This site on a zinc transport system ATP-binding protein from the Bacteroidota/Chlorobiota group posed a mixed chemical problem. Exposed aromatic rings and prolines offered greasy surface to cover, but they lay near charged side chains that are costly to bury without a partner. Nothing was tested at the bench; all structures and effects on binding were predicted.

Target: MNAVEVKNLSLSYGDIKVLENLNFNIPENSFVSIVGPNGAGKTTLMKILLGLIKDYSGEIKIFDKHPDEIDPHLIGYVPQIKTMDRNFPALSIELVASGLLRKWPWSVKGYDKENSIKALEMVKAEHLAYRPITELSGGELQRVCLARSIVRNPKLVVLDEPATGIDAIGEADLYNLLEAYQNKSNATVLMITHDWHVAHHHSDYVLLLNRKQVSFGHPEEALSEQNLRTAFGHIGHEHKVRMN

Starting minibinder: MSKRKYDKKALKKKFKKALKKAKELKKEGKNLVLPVIEELGGNPIAVSLTLLDFKDQDQSIDFLEDIIKKL

A model of the two together, with the target as the first chain:
Amino acid sequence: MNAVEVKNLSLSYGDIKVLENLNFNIPENSFVSIVGPNGAGKTTLMKILLGLIKDYSGEIKIFDKHPDEIDPHLIGYVPQIKTMDRNFPALSIELVASGLLRKWPWSVKGYDKENSIKALEMVKAEHLAYRPITELSGGELQRVCLARSIVRNPKLVVLDEPATGIDAIGEADLYNLLEAYQNKSNATVLMITHDWHVAHHHSDYVLLLNRKQVSFGHPEEALSEQNLRTAFGHIGHEHKVRMN
Amino acid sequence: MSKRKYDKKALKKKFKKALKKAKELKKEGKNLVLPVIEELGGNPIAVSLTLLDFKDQDQSIDFLEDIIKKL
């Protein structure tokens, strides 16, 4: 069945059209990427799906419910780490536990501690539990943020440009951890990226977006040369050769 | 908290500015979550605030007040 259903989704601010008539479905237990150039409306679409932007037209269902009505425990969110201000006296375990609670966990004990450590173990970061987030590398912080997003065993994990601000080794580890979680939990993964090479490699389906829906489907069809030219305005000849 | 290195004055100032923004937006009947997150620069606490929008905006304000009090 579908984790996300989108019908006739549009959003404008005055004369500026941000999203125009999107129509797509995301199957449960799939890895789906939203791909497009900067300014394509990718992050706006994510914010709409998370219930943060409400003045759109059209219909959205997430696990058959409106975004405003869905149990927030069903959704894990991984923000861009580069947008995070690390100047806060938080331990990794406190950040993870904040995914369990609707308050900052000034003391992490008992059940909350046990569950937070388990989430850190799932991302191979339990050794970071009592480390201040200011001391973490970009890749280490990303693992802790992933642990936070999965601590309540969500059925949908949404990631916003998750590789930005980490190195290639940390990026490869991120995708391996996401795949491991998805296989264990039968979760749906929704990743926002401008990197269509990564999307092609990891996704079951791709939404190619530039304000309008350029394509939706399996990566080979959705990221065709014609569709990429429509969305990005060109095709990199070197990349085409390497893919073939 | 008292044993951890951080700029207490700068951080309190940042959260107080975010709290002021949130109260202004509430008075105007506007969604406060995204502007507050932007004011905080994507702080880990601001990520937690994204989820509070599924409930009463007063909970978001109480959350900020609790943080400011305990810093």
């Amino acid at each position: 069945m579908n984790a996300v259903e989108v019908k006739n989704l549009s959003l404008s601010y005055g004369d500026i059209k941000v999203l125009e008539n999107l129509n797509f479905n995301i199957p449960e237990n799939s890895f789906v990427s939203i791909v497009g150039p900067n300014g394509a409306g990718k992050t706006t679409l994510m914010k709409i799906l998370l219930g943060l932007i409400k003045d759109y037209s059209g219909e959205i269902k997430i696990f058959d419910k409106h975004p405003d009505e869905i149990d927030p425990h069903l959704i894990g969110y991984v923000p861009q780490i580069k947008t995070m201000d690390r100047n806060f006296p938080a331990l990794s375990i406190e950040l993870v536990a904040s995914g369990l609670l609707r308050k900052w966990p000034w003391s992490v004990k008992g059940y909350d501690k046990e569950n937070s450590i388990k989430a850190l173990e799932m991302v191979k970061a339990e050794h970071l539990a009592y480390r201040p987030i200011t001391e973490l590398s970009g890749g280490e912080l990303q693992r802790v943020c992933l642990a936070r997003s999965i601590v309540r065993n969500p059925k949908l994990v949404v990631l916003d440009e998750p590789a930005t601000g980490i190195d290639a080794i940390g990026e490869a580890d991120l995708y391996n951890l996401l795949e491991a979680y998805q296989n264990k939990s039968n979760a749906t993964v929704l990743m926002i990226t401008h990197d269509w090479h990564v999307a092609h490699h990891h996704s079951d389906y791709v939404l190619l977006l530039n304000r309008k829906q350029v394509s939706f489907g399996h990566p080979e069809e959705a990221l065709s040369e014609q569709n990429l030219r429509t969305a990005f305005g060109h095709i990199g000849h070197e990349h085409k050769v390497r893919m073939n | 908290m008292s044993k951890r290195k951080y700029d207490k004055k700068a951080l309190k100032k940042k959260f107080k500015k975010a709290l002021k923004k949130a109260k202004e937006l509430k008075k105007e009947g506007k969604n406060l979550v995204l502007p507050v997150i932007e004011e905080l620069g994507g702080n880990p606490i601001a990520v937690s605030l994204t989820l509070l929008d599924f409930k009463d905006q007063d909970q978001s304000i109480d959350f900020l007040e609790d943080i400011i009090k305990k810093l």

Each round made one or more swaps in the binder and was compared with the baseline, the best design up to that point.

## Round 1: position 40

The swap p.Leu40Asn replaced a helix 2 leucine that only grazed target Asp85. The interface was predicted to become neither stronger nor weaker, and the baseline stayed. Asn40 found no lasting partner, and binder Val47 lost target Arg148. Position 40 probably contributed little.

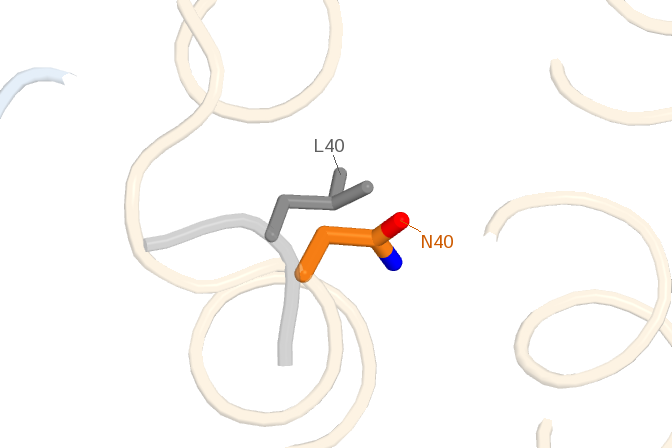
The p.Leu40Asn swap, with no target residue near enough to draw; close-ups show old side chains in gray, new ones in orange and target residues in blue. Throughout, dashed lines are the polar contacts of just the one model drawn; some don't hold up in repeat predictions, and the text doesn't count them.

## Round 2: position 67

In helix 4, p.Ile67Ala shortened a side chain that rested against target Trp106. In simulations, the variant was predicted to bind less favorably than the baseline, and it was dropped. It had no reliable placement on the target. A methyl group was probably too small to cover the indole ring.

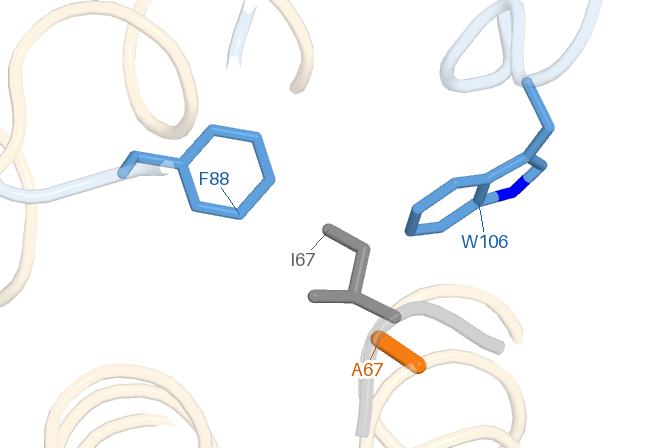
The p.Ile67Ala swap, overlaid on the earlier pose, with target Phe88 and Trp106.

## Round 3: position 52

The swap p.Leu52Pro altered a loop residue lying against target Arg102. The predicted binding outlook was strongly negative, so leucine stayed. No trustworthy binding geometry emerged. Proline restricts the backbone and lacks an amide hydrogen, either of which could have distorted this loop.

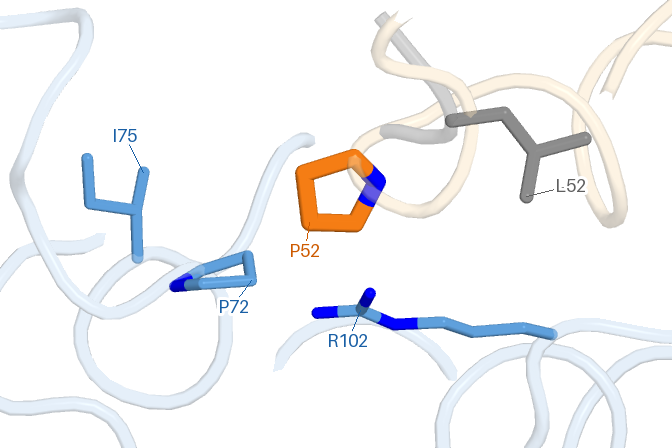
The p.Leu52Pro swap, overlaid on the earlier pose, with target Pro72, Ile75 and Arg102.

## Round 4: position 4

The loop arginine replaced in p.Arg4Tyr touched target Pro89 and Leu91, hydrogen-bonded to the Pro89 backbone and formed a salt bridge with Glu94. The advantage in predicted binding went to the variant, which became the baseline.

Tyr4 gave up both polar bonds and covered target Pro89, Ala90, Leu91 and Pro132. Binder Pro44 and Val47 lost target Ile133 and Arg148, respectively. A flat ring on this nonpolar patch was apparently worth more than the salt bridge.

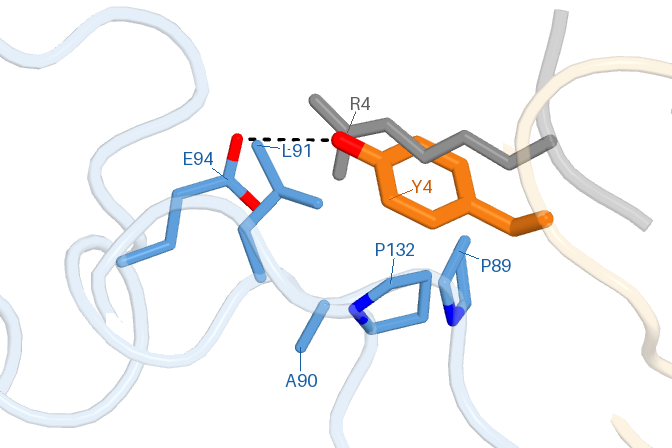
The p.Arg4Tyr swap with target Pro89, Ala90, Leu91, Glu94 and Pro132.

## Round 5: position 47

The swap p.Val47Ile enlarged a helix 3 residue that touched target Phe88 in this baseline. Modelled interface strength was about unchanged, and valine was retained. Ile47 met target Pro79, Met84 and Arg148 instead, suggesting room for either branched side chain.

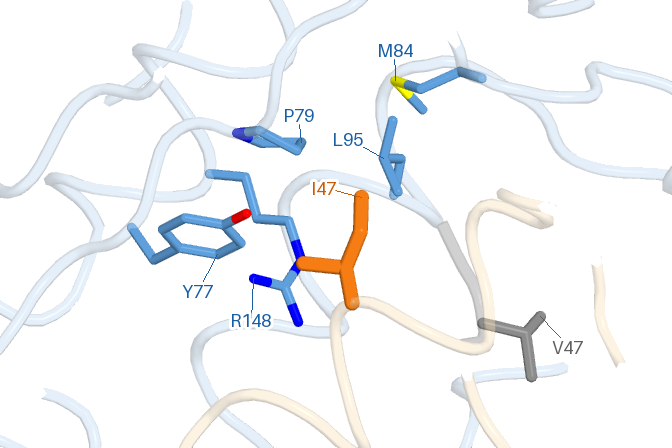
The p.Val47Ile swap, with the old binder overlaid on the new pose, near target Tyr77, Pro79, Met84, Leu95 and Arg148.

## Round 6: positions 1 and 55

The pair p.Met1Phe + p.Lys55Phe changed two loop residues: Met1 had no stable target contact, and Lys55 lay against target Pro72. The variant was predicted to bind less favorably than the baseline and was set aside.

Phe1 reached target Phe88, Pro89 and Trp106, while Phe55 touched Pro72 and Arg102. The binder also shifted, so the added rings may have disturbed its fit. Neither swap could be blamed individually.

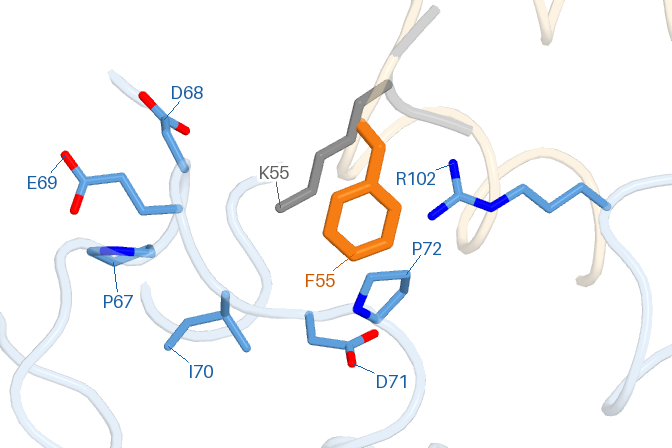
The p.Lys55Phe swap with target Pro67 through Pro72 and Arg102.

## Round 7: positions 15, 52 and 53

This round combined p.Phe15Leu + p.Leu52Asn + p.Asp53Gly. In helix 1, Phe15 touched target Phe88. In the loop, binder Leu52 contacted the target's Leu52 and Tyr77, while Asp53 had a backbone hydrogen bond to target Arg102 and a salt bridge with Arg152. The computed binding outlook was strongly positive, and all three entered the baseline.

Leu15 and Gly53 had no persistent target contacts, and Asn52 only brushed target Arg102. Elsewhere, binder Ile37 gained target Leu52, the Pro44 backbone hydrogen-bonded to target Arg148, and Val47 regained that arginine. Binder Asp66 lost its bond to target Trp106. A more flexible loop may have let the helices settle, but no single swap could be credited.

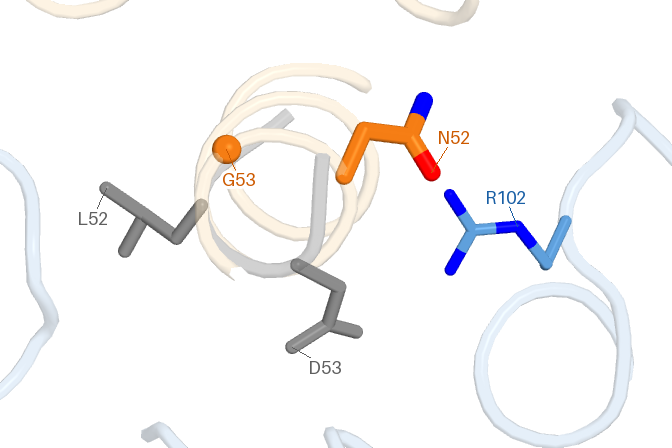
The p.Leu52Asn and p.Asp53Gly swaps, with the old binder overlaid on the new pose, beside target Arg102.

## Round 8: positions 38, 52 and 54

Next came p.Glu38Ser + p.Asn52Asp + p.Phe54Leu. Glu38 in helix 2 grazed target Lys47, Asn52 grazed Arg102, and the loop's Phe54 lay against target Leu50, Ile70 and Pro72. Predicted binding favored the baseline by a wide margin, so none was kept.

Asp52 made a salt bridge with target Arg152 and a backbone hydrogen bond to Arg102, but Ser38 and Leu54 held no contacts. Helix 3 lost links to target Leu50, Tyr77 and Arg148. Lost packing plausibly outweighed the new charge pair, though the swaps were not separated.

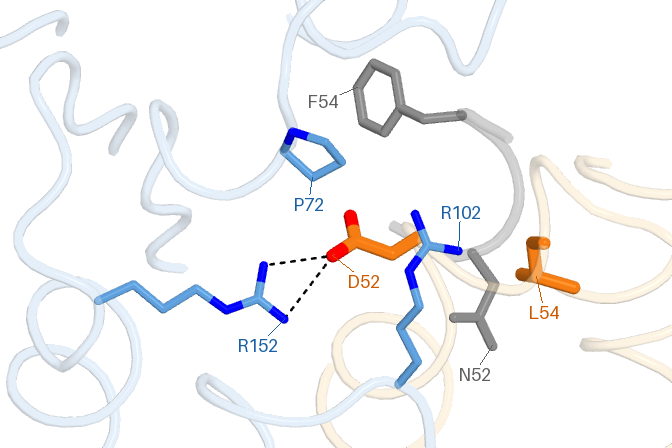
The p.Phe54Leu and p.Asn52Asp swaps, with the old binder overlaid on the new pose, near target Pro72, Arg102 and Arg152.

## Round 9: positions 4 and 47

In p.Tyr4Arg + p.Val47Ile, the outgoing tyrosine covered target Pro89, Ala90 and Leu91, and the valine touched Tyr77, Pro79 and Arg148. The interface was predicted to weaken, and the baseline stood.

Arg4 recovered its salt bridge with target Glu94 but left Ala90, and Ile47 lost target Tyr77. Since p.Val47Ile alone had been neutral earlier, removing the tyrosine was the likelier cause.

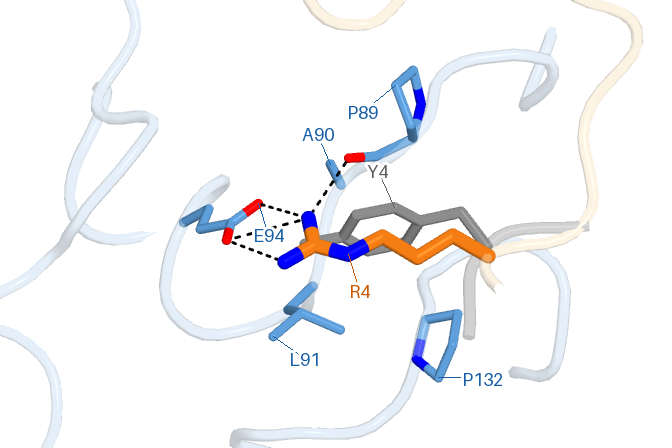
The p.Tyr4Arg swap with target Pro89, Ala90, Leu91, Glu94 and Pro132.

## Round 10: positions 5 and 51

The pair p.Lys5Asn + p.Leu51Ser replaced a loop lysine that skimmed target Thr134 and a helix 3 leucine that touched target Ile75. In simulations, the variant was predicted to bind more favorably, and it became the baseline.

Asn5 remained marginal. Ser51 sat against target Tyr77 and hydrogen-bonded to Arg148 and, through its backbone, to Arg152. Binder Ser48 and Asn52 also gained bonds to target Arg148, and Asn52 to the Ser98 backbone, although the Pro44 backbone bond was lost. A small hydroxyl side chain probably allowed this network to close around the arginines, but serine was never tried alone.

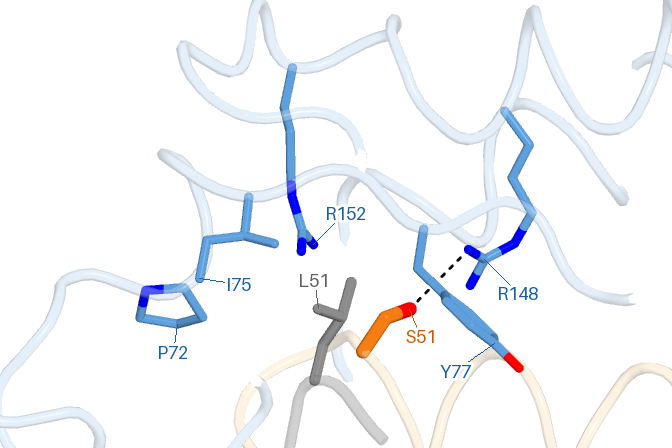
The p.Leu51Ser swap with target Pro72, Ile75, Tyr77, Arg148 and Arg152.

## Round 11: positions 67 and 70

In helix 4, p.Ile67Tyr + p.Lys70Trp replaced an isoleucine nestled among target Phe88, Trp104 and Trp106, and a lysine lying along Trp106. The modelled binding outlook was sharply negative, and both were discarded. The complex could not be placed with confidence. Two bulky rings may have overcrowded the target's aromatic cluster.

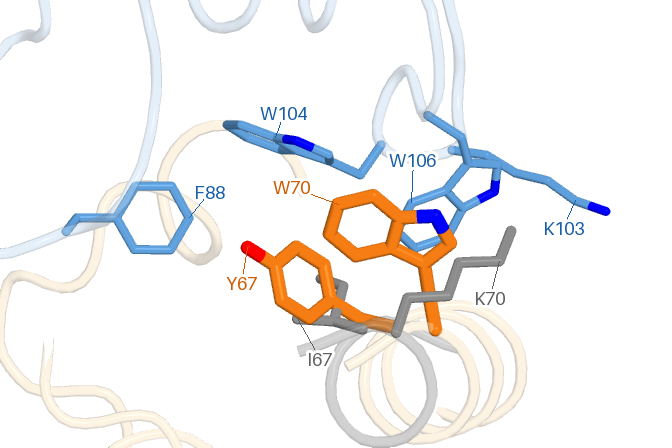
The p.Ile67Tyr and p.Lys70Trp swaps with target Phe88, Lys103, Trp104 and Trp106.

## Round 12: position 49

The swap p.Leu49Val shortened a helix 3 residue that scarcely reached target Leu52. The baseline held a large advantage in predicted binding and was retained.

Val49 made no lasting contact, and hydrogen bonds from binder Asp7 to target Asn87 and binder Asn52 to target Arg152 disappeared. The leucine's own target contact could not explain so large a loss. It may have supported the binder's fold, and valine is also a poorer helix former.

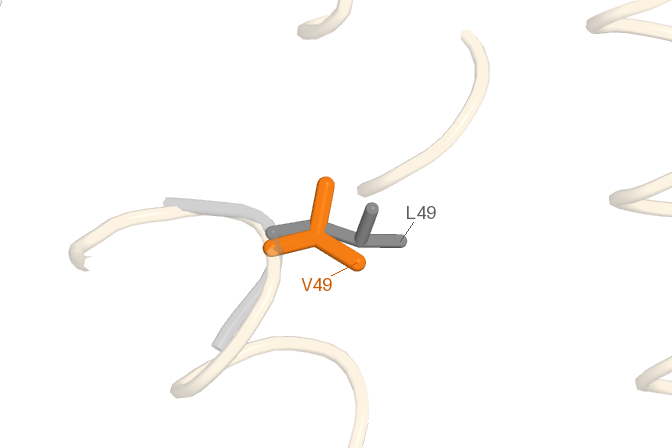
The p.Leu49Val swap, with no target residue near enough to draw.

## Round 13: position 54

The swap p.Phe54His changed a loop ring that now rested on target Arg102. The interface was predicted to become much weaker, so phenylalanine stayed.

His54 lay against target Ile70 and Pro72 instead, and binder Ser51 and Asn52 both lost their bonds to target Arg152. The larger, less polar phenyl ring probably held this loop in position better.

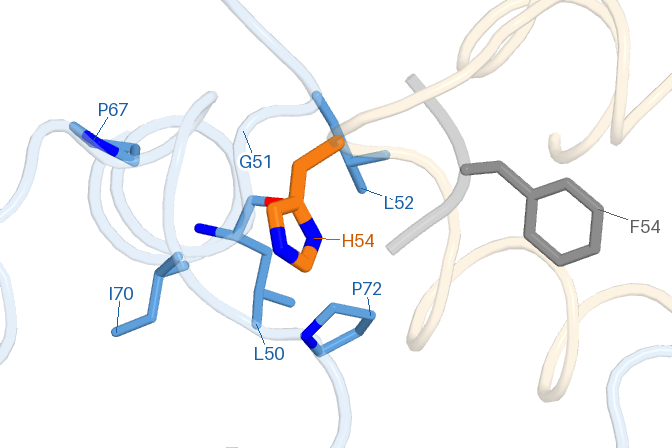
The p.Phe54His swap, with the old binder overlaid on the new pose, near target Leu50, Gly51, Leu52, Pro67, Ile70 and Pro72.

## Round 14: positions 44 and 54

In p.Pro44Glu + p.Phe54Met, the helix 3 proline had touched target Phe88, and the phenylalanine target Arg102. The variant was predicted to bind far less favorably than the baseline and was dropped. Its position on the target was uncertain. A carboxylate on nonpolar surface, loss of the ring, or both could have been responsible.

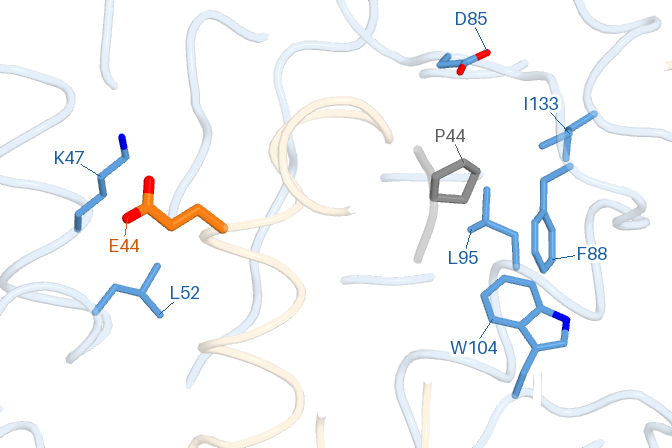
The p.Pro44Glu swap, overlaid on the earlier pose, with target residues including Phe88, Leu95, Trp104 and Ile133.

## Round 15: positions 38, 49 and 55

The swaps p.Glu38Gln + p.Leu49Lys + p.Lys55Glu changed residues that only brushed target Lys47, Leu52 and Asp68, respectively. The predicted binding outlook was very poor, and the baseline stayed. No dependable complex emerged. Lys49 might have disrupted the fold, consistent with round 12, or Glu55 might have been repelled by target Asp68.

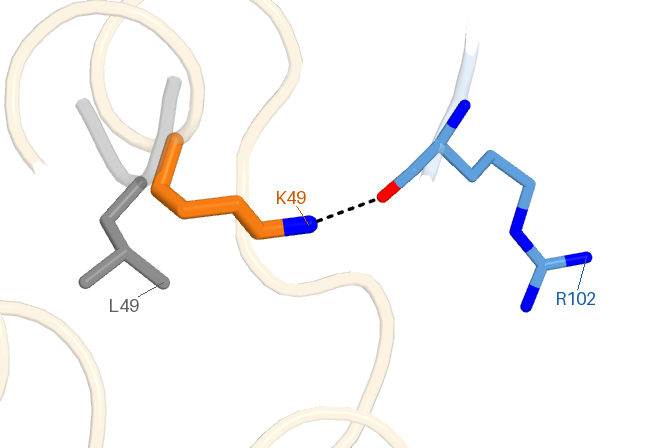
The p.Leu49Lys swap with target Arg102.

## What the predictions favored

The best design came from round 10 and carried p.Arg4Tyr + p.Lys5Asn + p.Phe15Leu + p.Leu51Ser + p.Leu52Asn + p.Asp53Gly. It was predicted to bind far better than the start, with a confidently modelled interface.

Final sequence: MSKYNYDKKALKKKLKKALKKAKELKKEGKNLVLPVIEELGGNPIAVSLTSNGFKDQDQSIDFLEDIIKKL

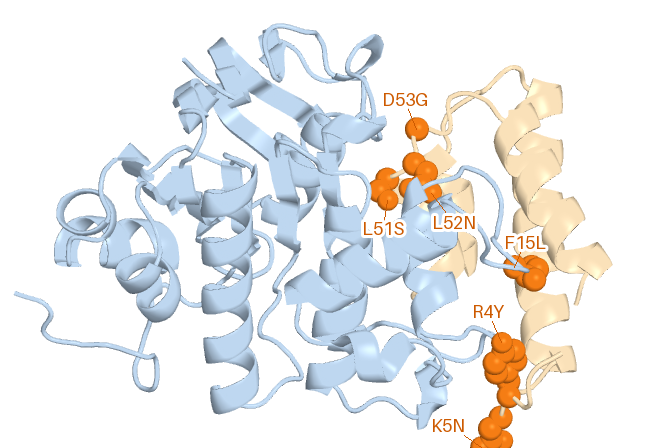
The final complex, with the target pale blue, the binder pale orange and side chains that differ from the start as orange spheres.

The predictions favored nonpolar cover for the target's exposed loop. That meant tyrosine at binder position 4 over target Pro89, Ala90, Leu91 and Pro132, and a medium-sized aliphatic residue at 67 among target Phe88, Trp104 and Trp106. Binder Pro44, Ile45, Phe63 and Lys70 completed the packing on those rings, and position 47 tolerated valine or isoleucine near target Pro79.

Around target Arg148 and Arg152, the favored design used small, neutral hydrogen-bonding residues: binder Ser48, Ser51 and Asn52, followed by Gly53. The last three arrived in combinations, so their individual value remained uncertain. Binder Phe54, against target Arg102, and Leu49 were best left alone.

The single swaps to avoid were alanine at 67, proline at 52, valine at 49 and histidine at 54. Combinations that added large rings to helix 4 or put charges at 44 or 49 also fared badly, and a new salt bridge did not by itself ensure better predicted binding.